Side-chain replacements in a nanobody against 3-dehydroquinate dehydratase

The target was a bacterial 3-dehydroquinate dehydratase. The site on it was a mostly helical surface with an adjoining loop, combining glutamates and an arginine with leucines and isoleucines. All structures and effects described here were computed, and none was confirmed by experiment.

Target sequence: MKILLLNGVNMNMLGRRDPALYGTLTLVELEEIVSERAALIGATVVAEQSNCEGKLVDILQQTDADAVVFNAGAYSHYSYALRDCIECIAVPVVEVHMTDIYKRKEFRHTDVLADVCRARFYGNGINSYIEAVDFAVREWGKNE

Starting nanobody: EVQLVESGGGLVQAGGSLRLSCVASGITYKLFSMAWYRQPPGNERDWVATILRSGIKYADSVKGRFTVSRDNAKNTLYLQMNSLEPEDTATYYCWDYVSGIWGQGTLVTVSS

Folding the sequences together gives this model.
């Protein structure tokens, strides 16, 4: 089983932010840990990141992965382009947020991707990614 | 199954040293993607250090004082803590990112 680990806007800045809020991992380190978890449960991870909304759309449309684990960053709050893209493609998408968006400012409480994604995991830092990978392998890992 | 057991905590005077151990079972071939955290009394857990295949990272507050090491033959992760300060007082936990398992913790008390 192949999983696309997709990280959106500003996720390349992970590790340069307040460690009390976002922890200490860089994006490459996060990708390493998530890939090791996936391998343990029978999946391979291909990782991509972009700050560009249109590039994220292109990546989603062109992927040959069996499932996507997607943290869109701030795009999750307002990108109807990504929403419509996820709705159009056959590949199931599992949404991730590192933080609990409902404990943050009001404008972050809207999530326009949630109802087109198959599940959403948030508020647990890297564990939100681990939960998303576990979910994807459980739901689609049989290839039947 | 993964199981993590910390030990080596205790009472130490400021300026002293301790070595904490985290004995891992169920991950005999994987002492990567692990971390040390600490929880000061009445506070949230704080990150201390992480060991990855790509390297070892430390919180700014412990750099130069704390060192992470591994003994793969004993399936043990170590935290060597030197030049201890009262603000290092906490329950110290090891954490395995891959399995999502915490150890039970070991208490370190640094007296002034």
């Amino acid at each position: 089983m192949k999983i696309l680990l997709l990280n959106g806007v500003n996720m390349n800045m992970l590790g340069r932010r307040d460690p009390a809020l976002y922890g200490t991992l860089t994006l490459v380190e996060l990708e390493e840990i998530v890939s090791e978890r996936a391998a343990l449960i029978g999946a391979t991870v291909v990782a991509e990141q972009s700050n560009c909304e249109g590039k994220l759309v292109d990546i989603l449309q062109q992927t040959d992965a069996d499932a996507v684990v997607f943290n869109a960053g701030a795009y999750s709050h307002y990108s109807y382009a990504l929403r419509d893209c996820i709705e159009c493609i056959a590949v199931p998408v599992v949404e991730v947020h590192m933080t609990d968006i409902y404990k943050r400012k009001e404008f972050r409480h809207t999530d326009v991707l949630a109802d087109v994604c198959r599940a959403r995991f948030y508020g647990n830092g890297i564990n939100s990614y681990i939960e998303a990978v576990d979910f994807a392998v459980r739901e689609w890992g049989k290839n039947e | 199954e993964v199981q993590l057991v910390e030990s080596g905590g205790g009472l130490v005077q400021a300026g002293g040293s301790l070595r904490l151990s985290c004995v891992a079972s169920g991950i005999t071939y994987k002492l990567f993607s692990m971390a040390w955290y600490r929880q000061p009394p009445g506070n949230e857990r704080d990150w201390v250090a992480t060991i990855l295949r790509s390297g070892i990272k430390y919180a700014d507050s412990v750099k130069g004082r704390f060192t992470v090491s591994r003994d793969n033959a004993k399936n043990t992760l170590y935290l060597q803590m030197n030049s201890l300060e009262p603000e290092d007082t906490a329950t110290y936990y090891c954490w395995d990112y891959v399995s999502g398992i915490w150890g039970q913790g070991t208490l370190v008390t640094v007296s002034s």

Residues were numbered sequentially along each chain, not by an antibody scheme. In the nanobody's first binding loop, CDR1, Ser33 hydrogen-bonded to target Glu36. In CDR2, Leu52 lay against target Glu29, Glu32 and Ile33, while Arg53, Ser54 and Lys57 made polar contacts with the glutamates. Tyr97 and Val98 of CDR3 rested nearby, and framework Trp47 met target Thr24. Each design was made from, and compared with, the best so far, called the template.

The first design put tyrosine in place of Ser54 and was predicted to destabilize the complex. The serine had hydrogen-bonded to target Glu32, whereas the variant could not be placed reliably. A bulky ring probably could not present its hydroxyl where serine had. The starting nanobody remained the template.

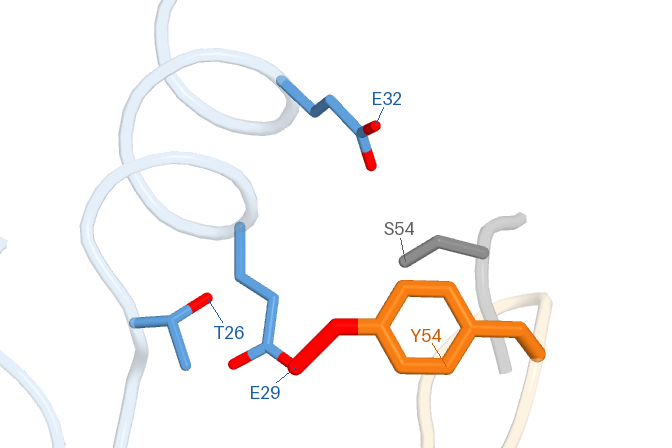
Tyrosine in place of Ser54 near target Thr26, Glu29 and Glu32, with the old side chain gray, the new one orange and target residues blue. The close-ups each come from a single predicted structure, whose polar contacts are dashed; the text counts only contacts that most of the models share.

Tyrosine in place of Lys57, together with glycine in place of Tyr97, was predicted to destabilize the complex greatly. Lys57 had formed a salt bridge with target Glu29 and a hydrogen bond to the backbone of target Thr24, while Tyr97 had covered target Leu25, Ile33 and Ile126. No dependable pose emerged, and the lost charge, the lost ring or both could have been responsible.

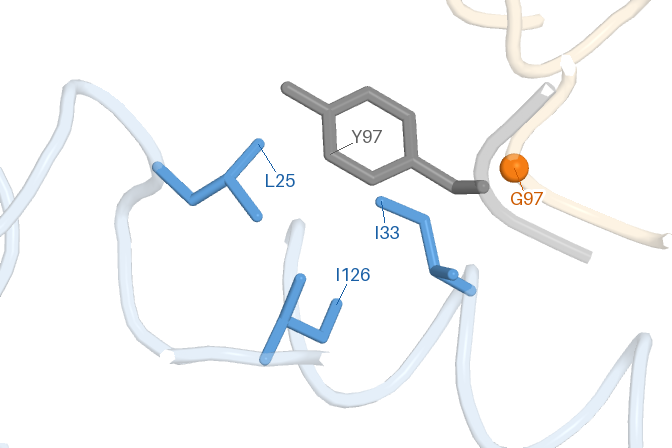
Glycine in place of Tyr97, overlaid on the template's pose, with target Leu25, Ile33 and Ile126.

With aspartate in place of Ser54, the prediction was a large destabilization. The nanobody's position became uncertain, but the old contact suggested a reason. Serine could donate a hydrogen bond to target Glu32, whereas a negatively charged aspartate would be expected to repel it.

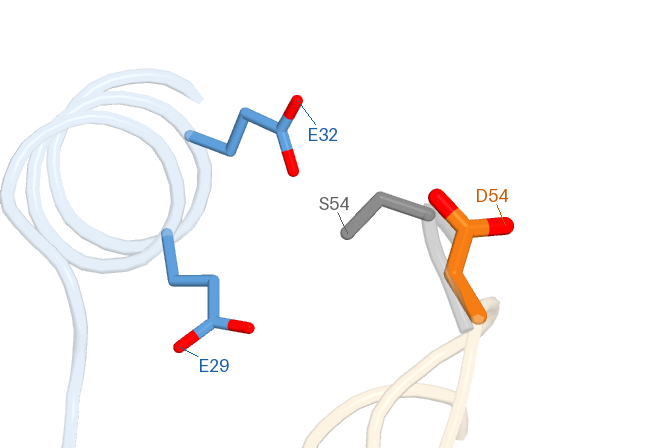
Aspartate in place of Ser54, beside target Glu29 and Glu32.

The next design combined glutamate in place of Ser33 with tyrosine in place of Val98, and it sharply destabilized the modelled complex. Ser33 had bonded to target Glu36, and Val98 had nestled against target Glu36 and Arg37. Repulsion between acids and crowding by the ring were both plausible, though there was no trustworthy pose to inspect.

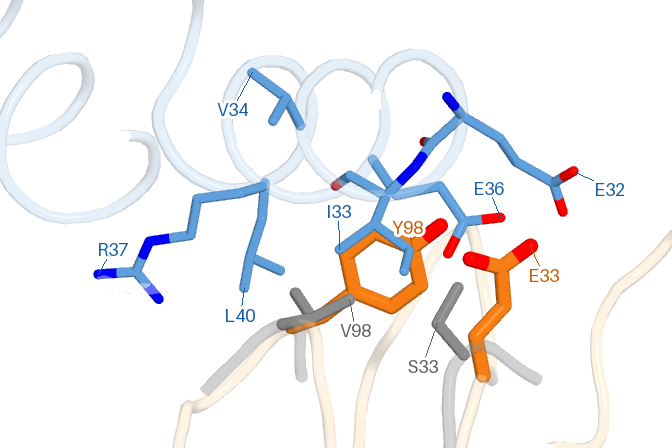
Glutamate in place of Ser33 and tyrosine in place of Val98, overlaid on the template's pose, with target Glu32, Ile33, Glu36, Arg37 and Leu40.

Lysine in place of Arg53 was predicted to stabilize the complex. The backbone hydrogen bond to target Glu32 survived, but the arginine's salt bridge with target Glu36 disappeared, so the contacts did not explain the gain. This design became the template, carrying Lys53 forward.

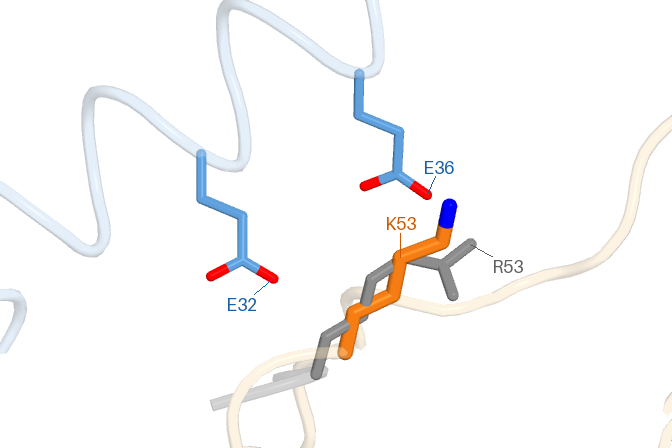
Lysine in place of Arg53, with target Glu32 and Glu36.

Tyrosines in place of both Lys57 and Val98 brought a large predicted destabilization. The variant found no settled position on the target. Losing the lysine's links to target Thr24 and Glu29 may have mattered, as may the added bulk beside target Glu36 and Arg37.

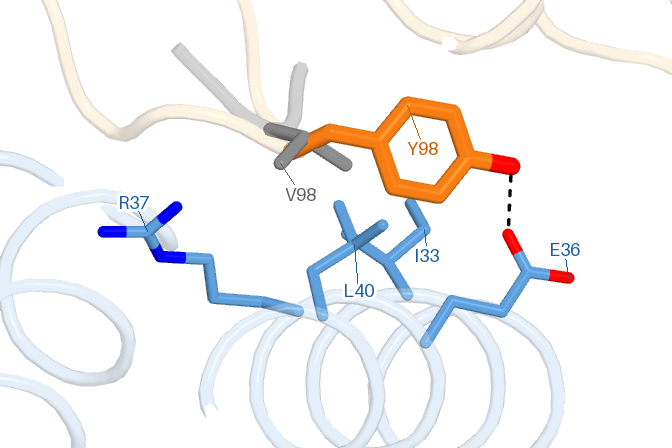
Tyrosine in place of Val98, among target Ile33, Glu36, Arg37 and Leu40.

Histidine in place of Leu52, paired with tyrosine in place of Val98, was predicted to destabilize the complex severely. In this template Leu52 had lain against target Glu29 and Ile33, where a polar ring might fit less well than leucine. The new pose was too uncertain to confirm this or to separate the two replacements.

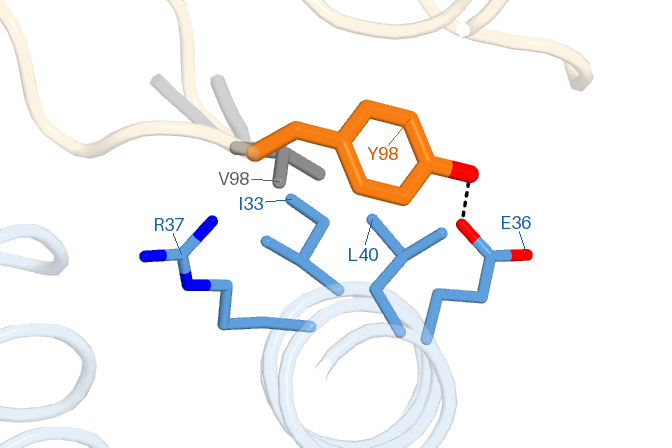
Target Ile33, Glu36, Arg37 and Leu40 around tyrosine in place of the nanobody's Val98.

A design with glycine in place of Ser33 and valine in place of Leu52 strongly destabilized the computed complex. Glycine lost the hydrogen bond to target Glu36 and made no lasting contact of its own. Valine still touched target Glu29 but no longer reached target Ile33. Both residues seemed too short for their roles, although their individual costs were unknown.

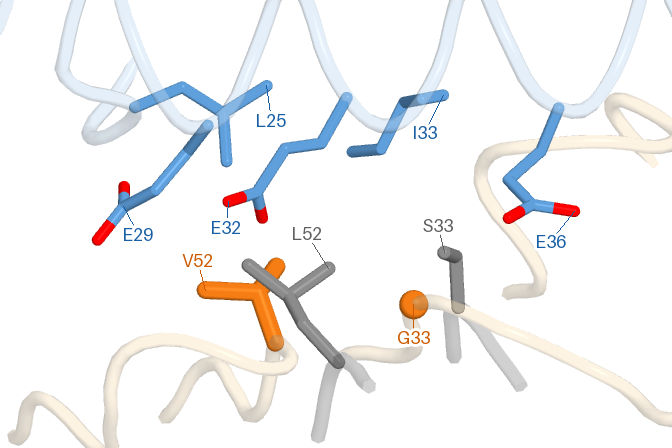
Glycine in place of Ser33 and valine in place of Leu52, with target Leu25, Glu29, Glu32, Ile33 and Glu36.

Isoleucine in place of Ser33 and leucine in place of Tyr97 were together predicted to destabilize the complex by a wide margin. No reliable arrangement was found. Isoleucine had no hydroxyl to offer target Glu36, and leucine may have covered target Leu25 and Ile33 less fully than the aromatic ring had.

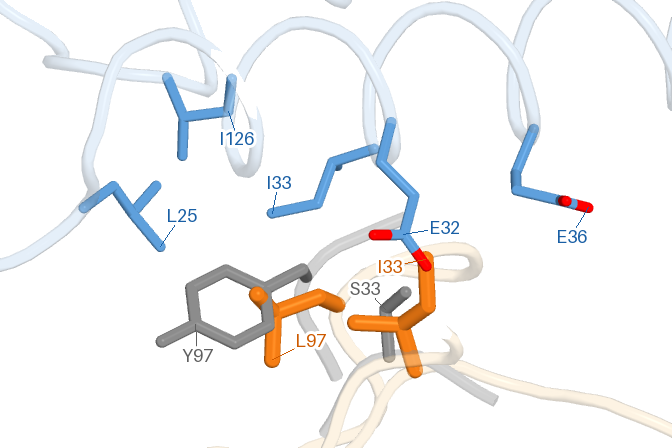
Isoleucine in place of Ser33 and leucine in place of Tyr97, with target Leu25, Glu32, Ile33, Glu36 and Ile126.

On its own, tyrosine in place of Val98 was predicted to destabilize the complex. It exchanged valine's packing against target Glu36 and Arg37 for packing against target Ile33 and Leu40, plus a hydrogen bond to Glu36. The nanobody's Lys53 also came to rest on that glutamate. These new contacts apparently did not make up for valine's fit. The loss was milder than in the paired designs containing this tyrosine, suggesting that their other replacements had added to the harm.

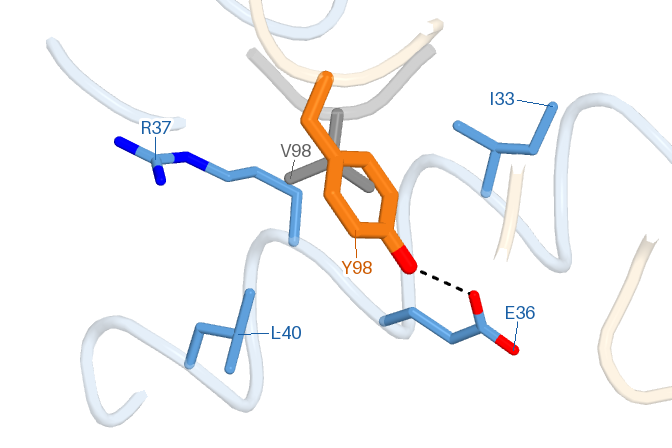
Tyrosine in place of Val98, shown with target Ile33, Glu36, Arg37 and Leu40.

Asparagine in place of Lys57 greatly destabilized the predicted complex, leaving the nanobody without a well-defined pose. This single replacement isolated the importance of the lysine. Shorter and uncharged, asparagine could not form the salt bridge with target Glu29 and probably fell short of the backbone of target Thr24.

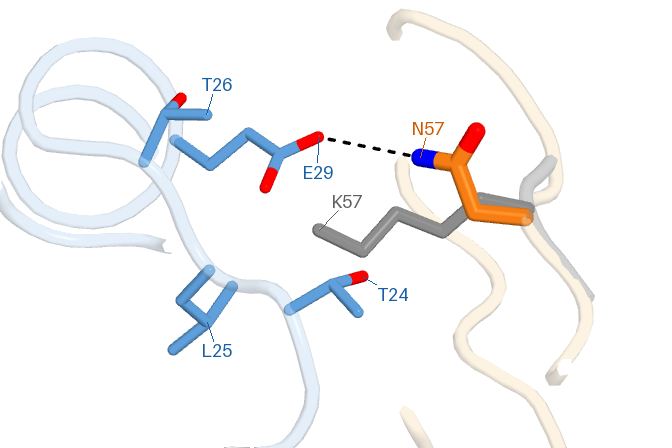
Asparagine in place of Lys57, near target Thr24, Leu25, Thr26 and Glu29.

For serine in place of Val98, a large destabilization was predicted. The residue's backbone hydrogen-bonded to target Arg37, but valine's packing against target Glu36 and Arg37 was gone, and the neighbouring Tyr97 lost touch with target Leu25. Charged side chains have nonpolar stems, and these seemed better matched by valine than by a small polar group.

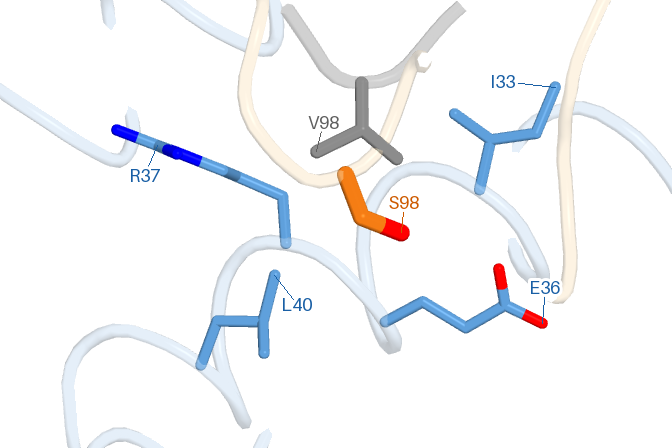
Serine in place of Val98, with target Ile33, Glu36, Arg37 and Leu40.

Leucine in place of Phe32, together with arginine in place of Ser99, was predicted to stabilize the complex greatly. Phe32 had leaned on target Glu36, and leucine kept that contact while also reaching target Leu40. Ser99 had had no consistent partner, whereas arginine lay against the same Leu40. Elsewhere in the nanobody, Val98 gained a backbone hydrogen bond to target Arg37, and Tyr29 gave up its contact with target Leu40. Better packing around that leucine was a plausible cause, but neither replacement could be credited alone. Both joined Lys53 in the template.

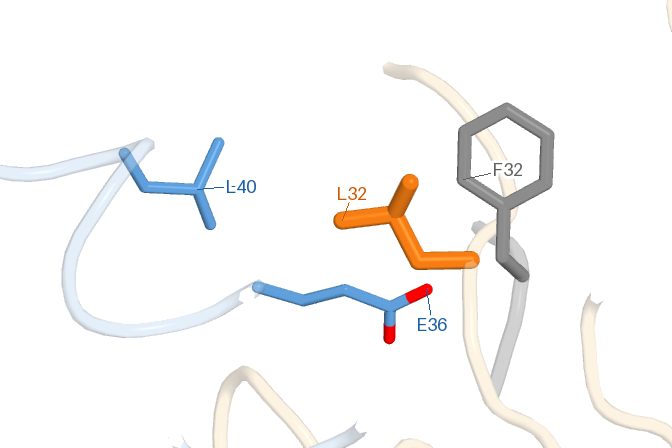
Leucine in place of Phe32, beside target Glu36 and Leu40.

Next came lysine in place of Ser54 with isoleucine in place of Lys57, a pair predicted to destabilize the complex heavily. Ser54 had held target Glu32 through backbone and side chain, and Lys57 had linked target Thr24 and Glu29. The variant could not be positioned with confidence, suggesting that a positive charge elsewhere in the loop was no substitute for those specific bonds.

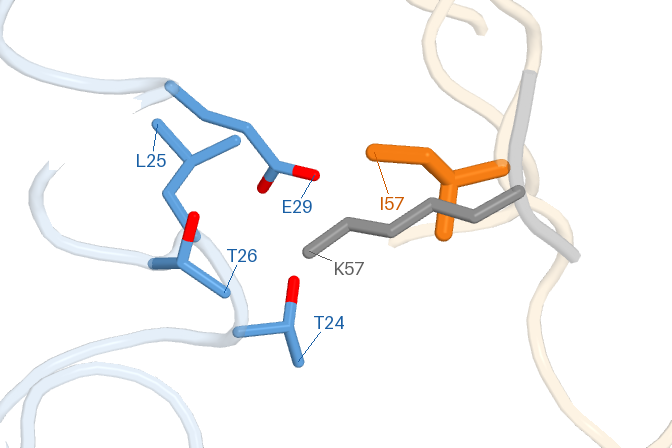
Isoleucine in place of Lys57, near target Thr24, Leu25, Thr26 and Glu29.

Asparagine in place of Leu32 and proline in place of Gly100 together stabilized the modelled complex. Asparagine let go of target Leu40 but stayed against target Glu36 and added a hydrogen bond to it. Proline just grazed target Asn127 and Ile130, where glycine had made no persistent contact. Meanwhile, the nanobody's Ser33 lost packing with target Ile33, as did Val98 with target Leu40. The new bond, a stiffer CDR3 or both may have outweighed those losses. Both replacements entered the template.

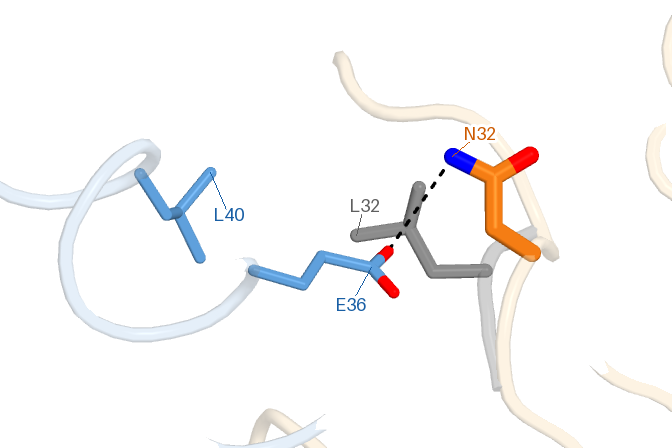
Asparagine in place of Leu32, beside target Glu36 and Leu40.

Phenylalanine in place of Tyr29 left the predicted stability essentially unchanged. Neither ring made sustained contact with the target in this background, so the hydroxyl presumably mattered little. The template kept its tyrosine.

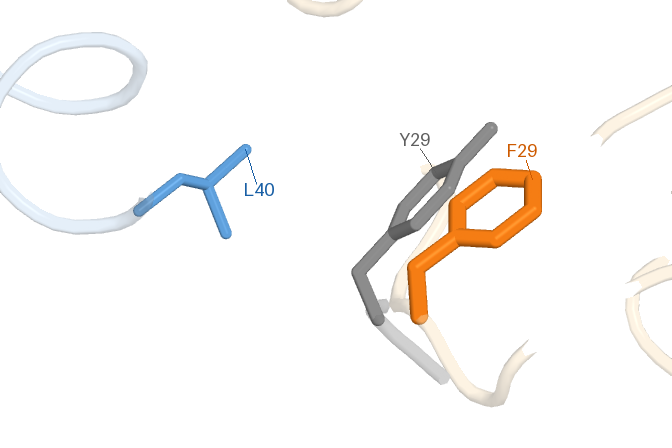
Phenylalanine in place of Tyr29, with target Leu40.

Histidine in place of Lys57, combined with alanine in place of Val98, was predicted to destabilize the complex. Histidine hydrogen-bonded to target Glu29 but lacked the salt bridge and the link to target Thr24. Alanine kept the contact with target Glu36 and the backbone bond to target Arg37, yet no longer packed against that arginine. The nanobody's Asn32 also lost its hydrogen bond to target Glu36. Each newcomer seemed to do only part of its predecessor's job, and neither was kept.

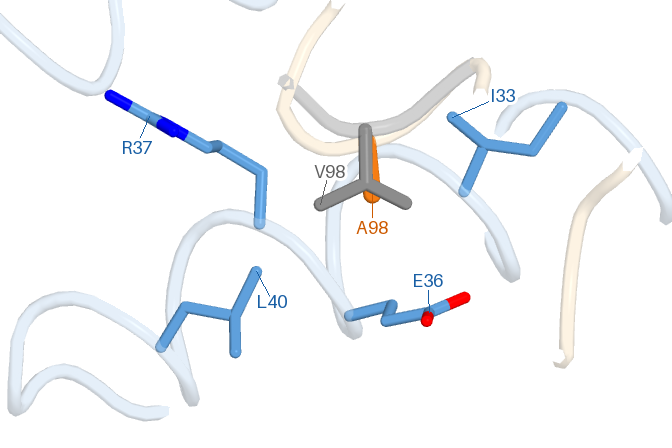
Alanine in place of Val98, with target Ile33, Glu36, Arg37 and Leu40.

The best design overall therefore had asparagine in place of Phe32, lysine in place of Arg53, arginine in place of Ser99 and proline in place of Gly100. Its interface was modelled with confidence, and its complex was predicted to be far more stable than the starting one.

Final nanobody: EVQLVESGGGLVQAGGSLRLSCVASGITYKLNSMAWYRQPPGNERDWVATILKSGIKYADSVKGRFTVSRDNAKNTLYLQMNSLEPEDTATYYCWDYVRPIWGQGTLVTVSS

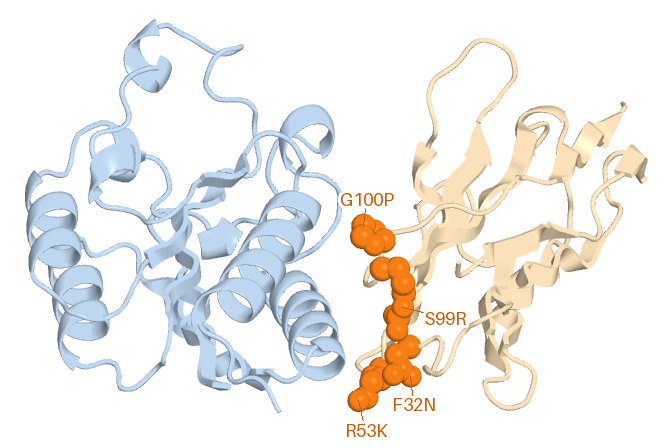
The whole final complex, with the target pale blue, the nanobody pale orange and side chains that differ from the start as orange spheres.

Taken together, the predictions favored a binder that met the target's glutamates with well-placed hydrogen-bond donors. That meant a long, positive lysine at binder position 57 for target Glu29 and the Thr24 backbone, a small serine at 54 for target Glu32, and serine at 33 with asparagine at 32 for target Glu36. Binder position 53 bonded through its backbone, with lysine preferred to arginine.

They also favored closely fitted packing: a compact valine at binder position 98 against target Glu36 and Arg37, leucine at 52 against target Glu29 and Ile33, and tyrosine at 97 over target Leu25 and Ile33. Arginine at 99 and proline at 100 accompanied gains, though neither was among the final design's firm contacts. Binder positions 32, 33, 52, 97, 99 and 100 were changed only in pairs, so their preferences were less certain. The predictions argued against acidic or bulky residues at binder positions 33 and 54, against giving up Lys57, and against making Val98 either larger or smaller.